Interviewer: The target is an LpdD-like chaperone-like domain-containing protein from Paenibacillus sp. CAA11, and the chain shown may be only one domain of it. The binder is a nanobody, a single antibody domain of 117 residues. Both are numbered sequentially along the chains given here.

Target sequence: MSRFEDLKLEVHQVGQDMLFLLTGGKSHIGAATTAYLTDGVVHVHTSSVPGHKEYTLTAELARKAASALGTTVTVIMGIHYDHLGMDDIEEIAWRTAELMNGYLMN

Starting nanobody: QVQLQESGGGLVQAGGSLRLSCKASGITVSNYPMTWYRQAPGKERELVALILSSGRTDTVDSVKGRFTISRDNVQNTVYLEMNNLKPEDTAVYYCNAFFKFTLAQYWGQGTQVTVSS

The predicted pose of the binder on its target:
Amino acid sequence: MSRFEDLKLEVHQVGQDMLFLLTGGKSHIGAATTAYLTDGVVHVHTSSVPGHKEYTLTAELARKAASALGTTVTVIMGIHYDHLGMDDIEEIAWRTAELMNGYLMN
Amino acid sequence: QVQLQESGGGLVQAGGSLRLSCKASGITVSNYPMTWYRQAPGKERELVALILSSGRTDTVDSVKGRFTISRDNVQNTVYLEMNNLKPEDTAVYYCNAFFKFTLAQYWGQGTQVTVSS
Repeated sequence: MSRFEDLKLEVHQVGQDMLFLLTGGKSHIGAATTAYLTDGVVHVHTSSVPGHKEYTLTAELARKAASALGTTVTVIMGIHYDHLGMDDIEEIAWRTAELMNGYLMN
Repeated sequence: QVQLQESGGGLVQAGGSLRLSCKASGITVSNYPMTWYRQAPGKERELVALILSSGRTDTVDSVKGRFTISRDNVQNTVYLEMNNLKPEDTAVYYCNAFFKFTLAQYWGQGTQVTVSS
């Protein structure tokens, strides 16, 4: 049983565009990325809180989601757990990607 | 170039066992999360089992106690041991490697498992 079972994805529509919120643990926003397409090219813009880089997967998740959906997306990550080892950080990255992939594949 | 080659699939009667293998090249399997997925005809691909780089494993509830993921670092191979197989386990099984910094996924071509009733 994983300590990261409380990781979850919330999805909100903004017209035809999407907002994704990934949360877990003592949720504190660590990063947000907006991805958008111009002439089929994906562009990203990331804001991050200092000291939260190990959980800031938002750029790659937003790029993946914008490319798959063909629309503007914002991905917000508010994930905080105490006493993370390298294996825990790896599991968080995998689980958040799996949540996004599960949504994108319907 | 990352390549994953699944093998060990086949036809088996309900209650039987199979072991699937995923031979990797271009990566060392112990450095990445490795995953088995399966896809039945007309259904979405679903997670089956995960092994993290540490060797920690997780399996989905529907196969818990019946399927075990493992790896052999010398052979650079990931396994899925499948016991007490049921007709609902019939699917193409895919091996996957996950790169956490890029979120890239690499997939094998799959191996067919067919469980007859």

Where on the target does the nanobody sit?

Designer: Mostly on helices. The target offers a greasy patch, with Trp94 flanked by Ala93 and Ala97, ringed by acidic residues: Glu60, Asp87, Asp88, Glu90, Glu91 and Glu98. In the starting model, the nanobody's CDR2 loop lies along the acidic stretch and Trp94, CDR3 covers the alanines and reaches Glu60, Leu61 and Asn101, and CDR1 adds Pro33 against Glu90. All of this, structures and outcomes alike, is computed: the complexes are predicted, then judged at the interface, and nothing is measured. Whether any of these designs really binds is unknown.

Interviewer: Start with CDR2. The nanobody's Leu52 rests against the target's Glu90 and Glu91. Can the Leu52→Arg mutant out-bind the working design?

Designer: No, it is predicted to fall far short, so Leu52 stays. Arg52 does form a salt bridge with Glu91 and lies against Asp87. But Arg56 loses its salt bridge with Asp88, and Asp58 loses its own with Arg95. One inference is that a long, charged side chain disturbs its neighbours more than its new bond repays.

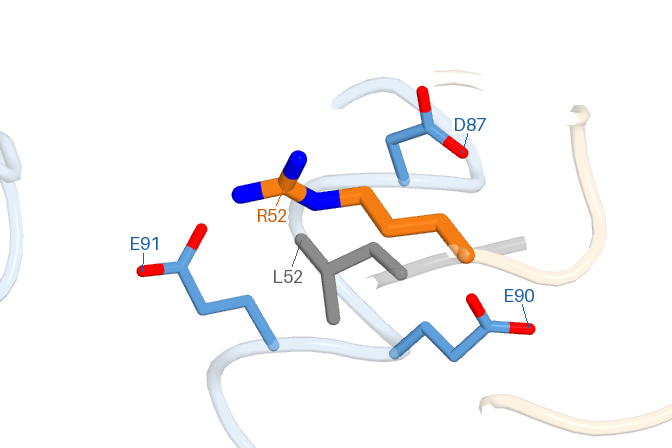
Leu52→Arg, with the old side chain in gray, the new one in orange and the target's Asp87, Glu90 and Glu91 in blue. Only one of the repeated predictions is pictured each time, with dashes for its possible hydrogen bonds; the text follows the consensus of the predictions, so the two can differ.

Interviewer: Next door, the nanobody's Ser53 hydrogen-bonds to the target's Glu90 twice over, through its backbone and its side chain. Does Ser53→His improve binding, or is it a liability?

Designer: It's a liability in the predictions, and a large one; serine is kept. Oddly, His53 retains both hydrogen bonds and adds packing against Glu90, so the contacts don't explain the result. Histidine's greater bulk may be the problem, but that is only a guess.

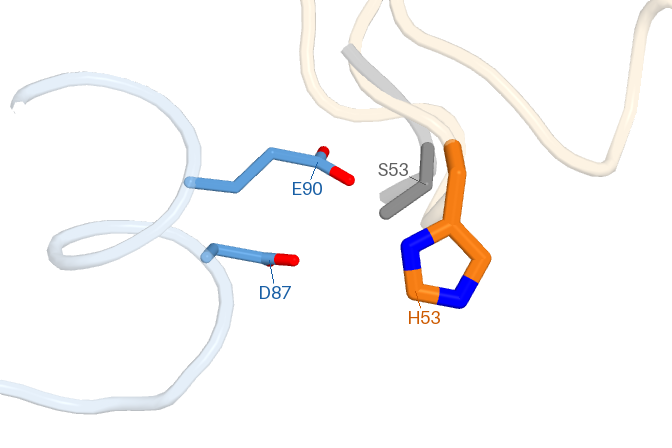
Ser53→His beside the target's Asp87 and Glu90.

Interviewer: Over to CDR3, where the nanobody's Thr102 only grazes the target's Glu60. Say we engineer Thr102→Lys into the binder. Gain, loss, or no real change in binding?

Designer: No real change is predicted, and the working design keeps threonine. Lys102 has the charge to attract Glu60, yet in the model it makes no firmer contact than threonine does. An opposite charge nearby probably counts for little unless the two groups actually meet.

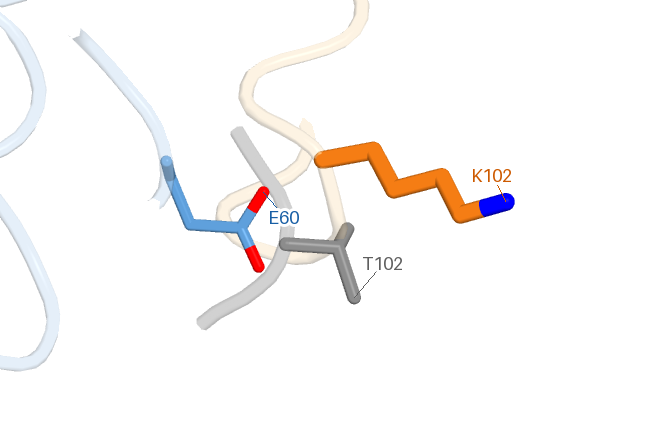
Thr102→Lys near the target's Glu60.

Interviewer: Back in CDR2, the nanobody's Leu50 sits against the target's Trp94. Aromatic on aromatic sounds appealing. Can the Leu50→Phe mutant out-bind the working design?

Designer: No, it is expected to fall short, and Leu50 remains. Phe50 still meets Trp94, but Asp58 loses its salt bridge with Arg95, and Gln105 trades its hydrogen bond to Asn101 for one to Glu98. Perhaps the bulkier ring fits less comfortably than leucine.

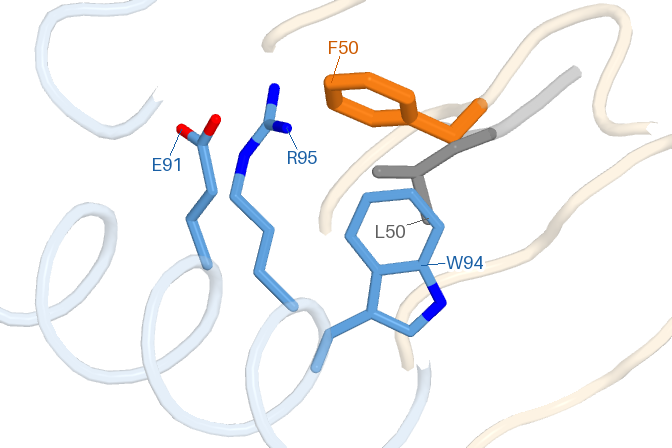
Leu50→Phe with the target's Glu91, Trp94 and Arg95.

Interviewer: The nanobody's Phe98, in CDR3, covers the target's Ala93, Trp94 and Ala97. Does Phe98→Asn improve binding, or is it a liability?

Designer: It's a predicted liability, so phenylalanine stays. Asn98 makes only glancing contact with Trp94 and Asn101. Elsewhere, Pro33 moves from Glu90 to Trp94, Phe101 picks up Glu60, and both Lys100's packing on Glu90 and Gln105's bond to Asn101 disappear. A likely reason is that a small, polar side chain covers a greasy patch poorly.

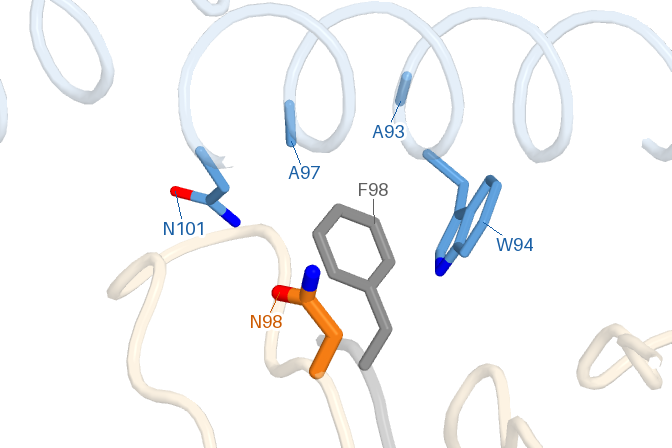
Phe98→Asn over the target's Ala93, Trp94, Ala97 and Asn101.

Interviewer: Same position, but greasy this time. Say we engineer Phe98→Leu into the binder, giving up the ring that covers Ala93, Trp94 and Ala97. Gain, loss, or no real change in binding?

Designer: No real change, according to the predictions; Phe98 is retained. Leu98 keeps Trp94 but loses the two alanines, while the nanobody's Pro33 and Thr35 now touch Trp94 as well. Lys100 lets go of Glu90. Leucine is presumably greasy and large enough to do much of phenylalanine's work.

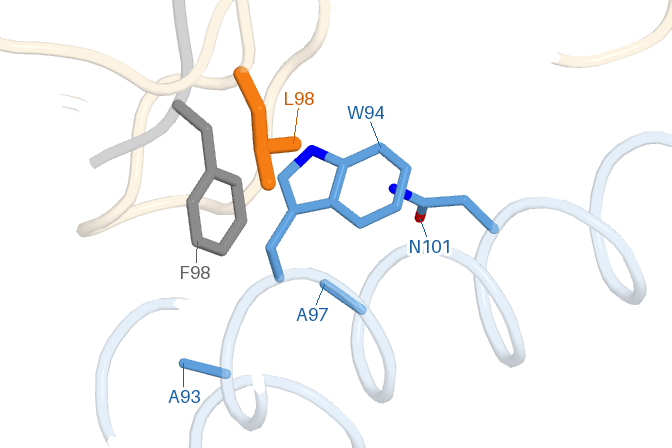
Phe98→Leu over the target's Ala93, Trp94, Ala97 and Asn101.

Interviewer: Return to the nanobody's Leu52, against the target's Glu90 and Glu91. Can the Leu52→Tyr mutant, with no charge this time, out-bind the working design?

Designer: No, it is modelled as weaker, and leucine holds its place. Tyr52 hydrogen-bonds to Glu91 and lies against Glu91 and Asp87, but Asp58's salt bridge with Arg95 is lost. As with arginine, a new polar contact comes with a disturbed neighbour. Size may be the shared fault.

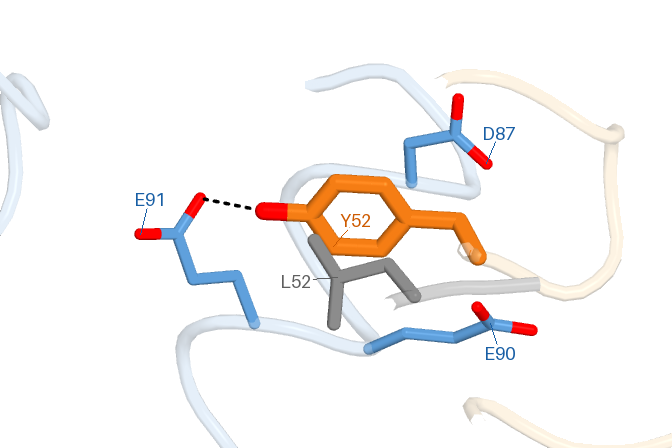
Leu52→Tyr beside the target's Asp87, Glu90 and Glu91.

Interviewer: Late in CDR3, the nanobody's Gln105 hydrogen-bonds to the target's Asn101. Does Gln105→Asp improve binding, or is it a liability?

Designer: It's a liability by prediction, and glutamine stays. Asp105 has no lasting contact with the target. It also brings a negative charge close to the target's Glu98, which probably doesn't help.

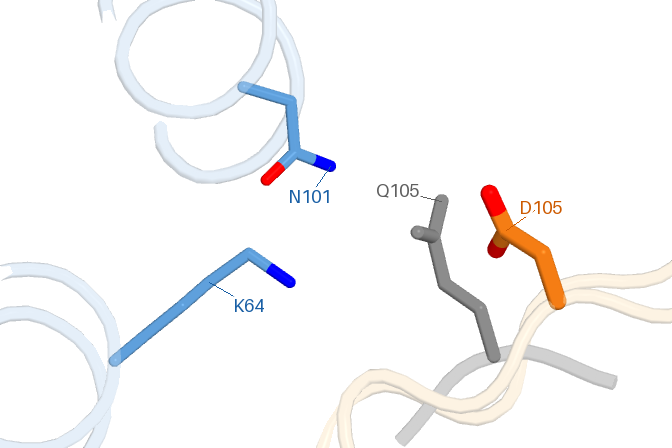
Gln105→Asp near the target's Lys64 and Asn101.

Interviewer: The nanobody's Leu50 again, the one on Trp94. Say we engineer Leu50→Tyr into the binder, a ring with a hydroxyl. Gain, loss, or no real change in binding?

Designer: Loss, and a large one in the predictions; Leu50 is kept. Tyr50 stays on Trp94 and gains hydrogen bonds to Glu91 and Arg95, while Asp58 gives up its salt bridge with that same Arg95. The extra bonds don't rescue it, which fits the idea that the spot has little room for a side chain larger than leucine.

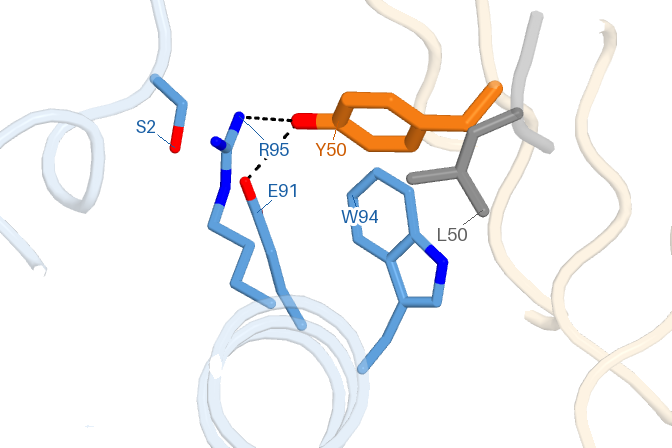
Leu50→Tyr with the target's Ser2, Glu91, Trp94 and Arg95.

Interviewer: And the nanobody's Ser53, with its paired hydrogen bonds to Glu90? Can the Ser53→Ala mutant out-bind the working design?

Designer: No, it comes out weaker in the predictions, so serine remains. Ala53 keeps the backbone hydrogen bond but has no side-chain group to make the other. Lys100 also leaves Glu90, and Asp58 ends up near the target's Glu5, a like charge. The missing hydrogen bond is the simplest explanation, though not the only candidate.

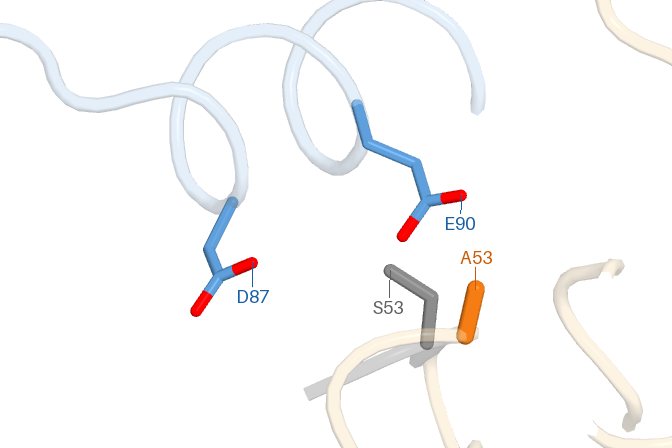
Ser53→Ala beside the target's Asp87 and Glu90.

Interviewer: One more at the nanobody's Leu50, packed on Trp94 with acidic residues close by. Does Leu50→Lys improve binding, or is it a liability?

Designer: It's a liability, the predictions say, and leucine stays. Lys50 gains a salt bridge with Glu91 and still touches Trp94. Meanwhile Arg56 loses its salt bridge with Asp88, Tyr37 stops packing on Glu98, and Leu52 shifts from Glu91 to Asp87. Phenylalanine, tyrosine and lysine are all larger than leucine, and all are predicted to do worse here.

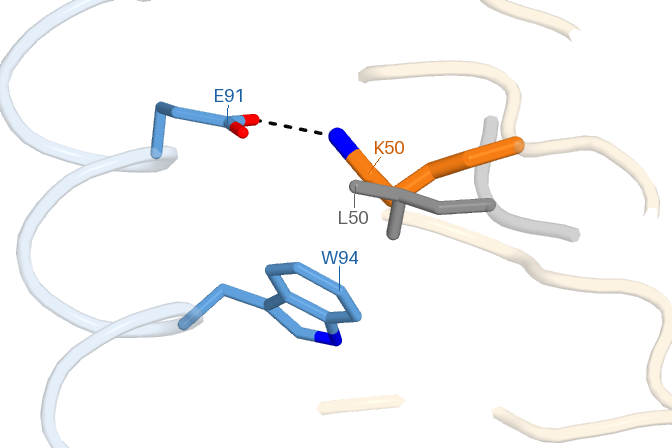
Leu50→Lys with the target's Glu91 and Trp94.

Interviewer: Now the nanobody's Phe99, in CDR3, which has no steady contact with the target. Say we engineer Phe99→Tyr into the binder. Gain, loss, or no real change in binding?

Designer: Gain, by prediction, so Tyr99 is carried forward into the working design. Yet Tyr99 has no steady target contact either, and the one listed change nearby is a loss: Ser54's hydrogen bond to Asp87. The contacts don't explain the improvement.

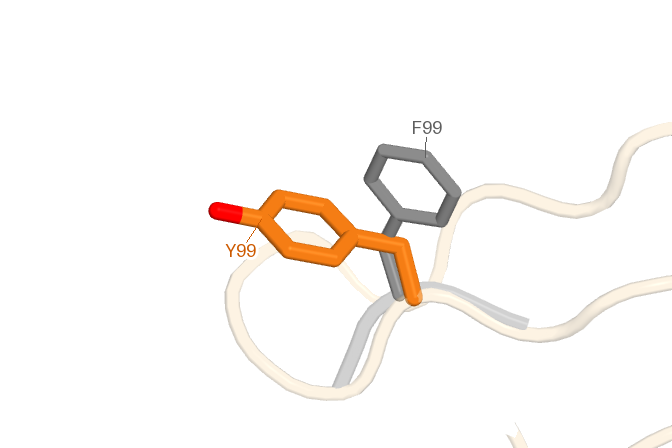
Phe99→Tyr, where no target residue is close enough to be drawn.

Interviewer: With Tyr99 in place, the nanobody's Leu52 rests on Glu91 alone. Can the Leu52→Arg mutant out-bind this new working design?

Designer: No, it is again predicted to be far weaker, and Leu52 stays. Arg52 repeats its salt bridge with Glu91 and its packing on Asp87. Arg56 switches its salt bridge from Asp88 to Asp87, Ser54 regains its hydrogen bond to Asp87, and Leu50 comes away from Trp94. Once more, the added charge seems to cost more in rearrangement than it returns.

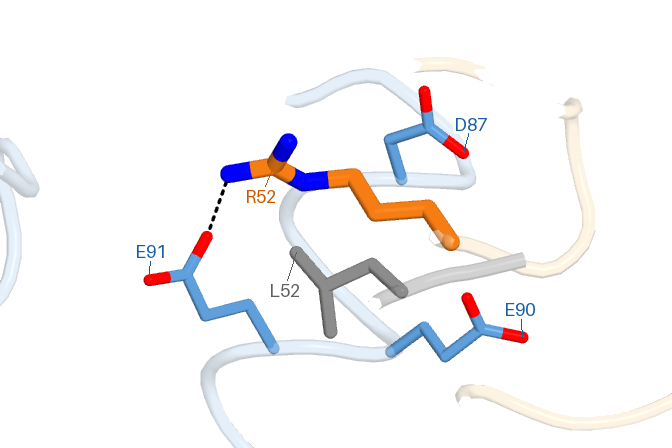
Leu52→Arg in the Tyr99 background, with the target's Asp87, Glu90 and Glu91.

Interviewer: In CDR1, the nanobody's Pro33 packs on the target's Glu90. Does Pro33→Leu improve binding, or is it a liability?

Designer: It improves binding in the predictions, and Leu33 joins Tyr99 in the working design. Leu33 keeps Glu90 and adds Trp94. Leu52 moves from Glu91 to Asp87 and Glu90, and Ser54 hydrogen-bonds to Asp87, though Tyr37 no longer packs on Glu98. The extra greasy contact with Trp94 is a plausible reason.

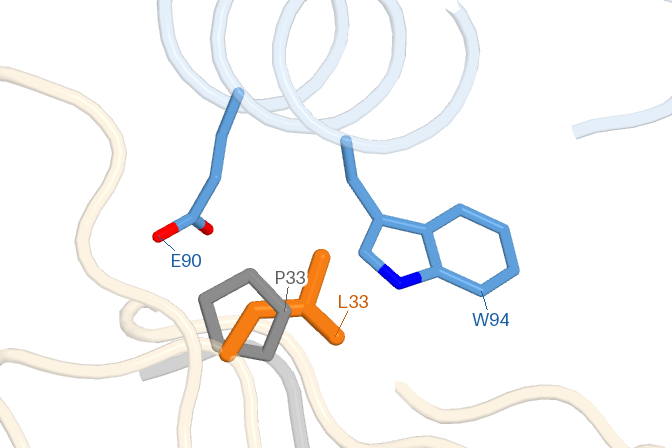
Pro33→Leu beside the target's Glu90 and Trp94.

Interviewer: In this working design, the nanobody's Gln105 hydrogen-bonds to Glu98 rather than Asn101. Say we engineer Gln105→Asn into the binder. Gain, loss, or no real change in binding?

Designer: No real change is expected, and glutamine is kept. The shorter Asn105 just brushes Glu98 and Asn101, without the hydrogen bond. That bond may therefore be worth little. Asparagine is also uncharged, unlike the aspartate that fares worse here.

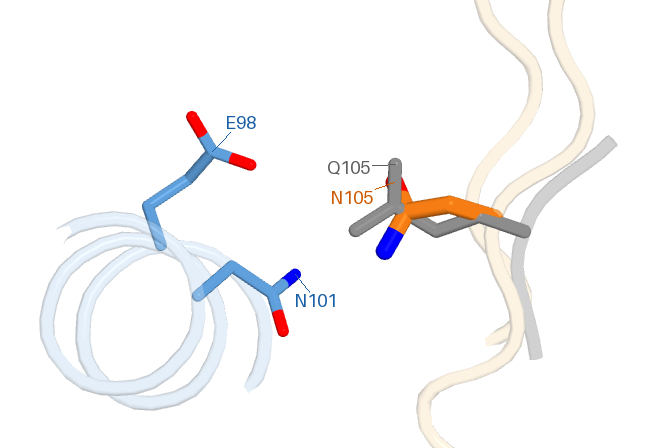
Gln105→Asn near the target's Glu98 and Asn101.

Interviewer: Finally, the nanobody's Phe98 once more, still covering Ala93, Trp94 and Ala97. Can the Phe98→Gly mutant out-bind the working design?

Designer: No, it is predicted to fall far short, and Phe98 stays. The model can't settle on a reliable placement, so there are no new contacts to interpret. Glycine has no side chain to cover the greasy patch, which is the likely trouble.

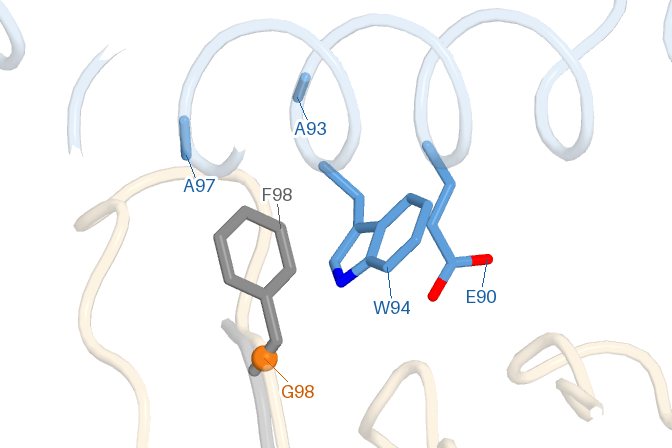
Phe98→Gly at the target's Glu90, Ala93, Trp94 and Ala97.

Interviewer: So which design finishes best?

Designer: The starting nanobody with Phe99→Tyr/Pro33→Leu, predicted to be far better than the start.

Final nanobody: QVQLQESGGGLVQAGGSLRLSCKASGITVSNYLMTWYRQAPGKERELVALILSSGRTDTVDSVKGRFTISRDNVQNTVYLEMNNLKPEDTAVYYCNAFYKFTLAQYWGQGTQVTVSS

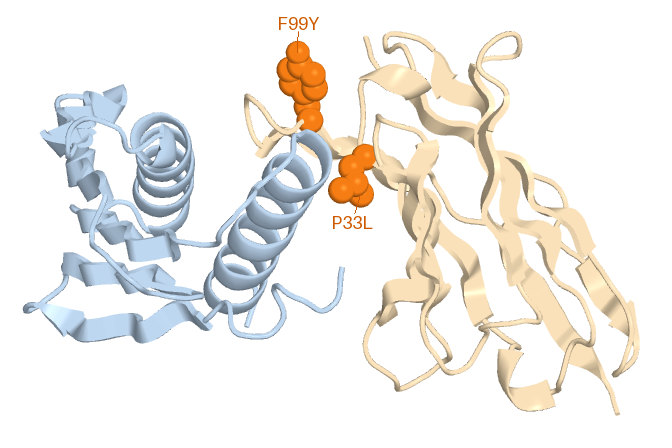
The whole final complex, with the target in pale blue, the nanobody in pale orange and the two changed side chains as orange spheres.

Interviewer: What does this target want from a binder?

Designer: The predictions favor greasy side chains around Trp94. At position 98, phenylalanine or leucine serves, while asparagine and glycine do not. At 33, leucine is preferred to proline. At 50, leucine beats the larger phenylalanine, tyrosine and lysine, so filling that spot further is best avoided.

Along the acidic stretch, the tempting move is to add positive charge, but at 52 leucine is favored over arginine, twice, and over tyrosine. A new salt bridge or hydrogen bond is no guarantee of a better interface. Position 53 wants serine, small and able to hydrogen-bond to Glu90; alanine and histidine both lose out.

At 105, an uncharged glutamine or asparagine is preferred to aspartate. Position 102 tolerates threonine or lysine. Tyrosine is favored at 99 for reasons the contacts don't reveal. Leu103, which meets Leu57, Glu60 and Leu61 in the final model, is never varied, so its importance remains an open question.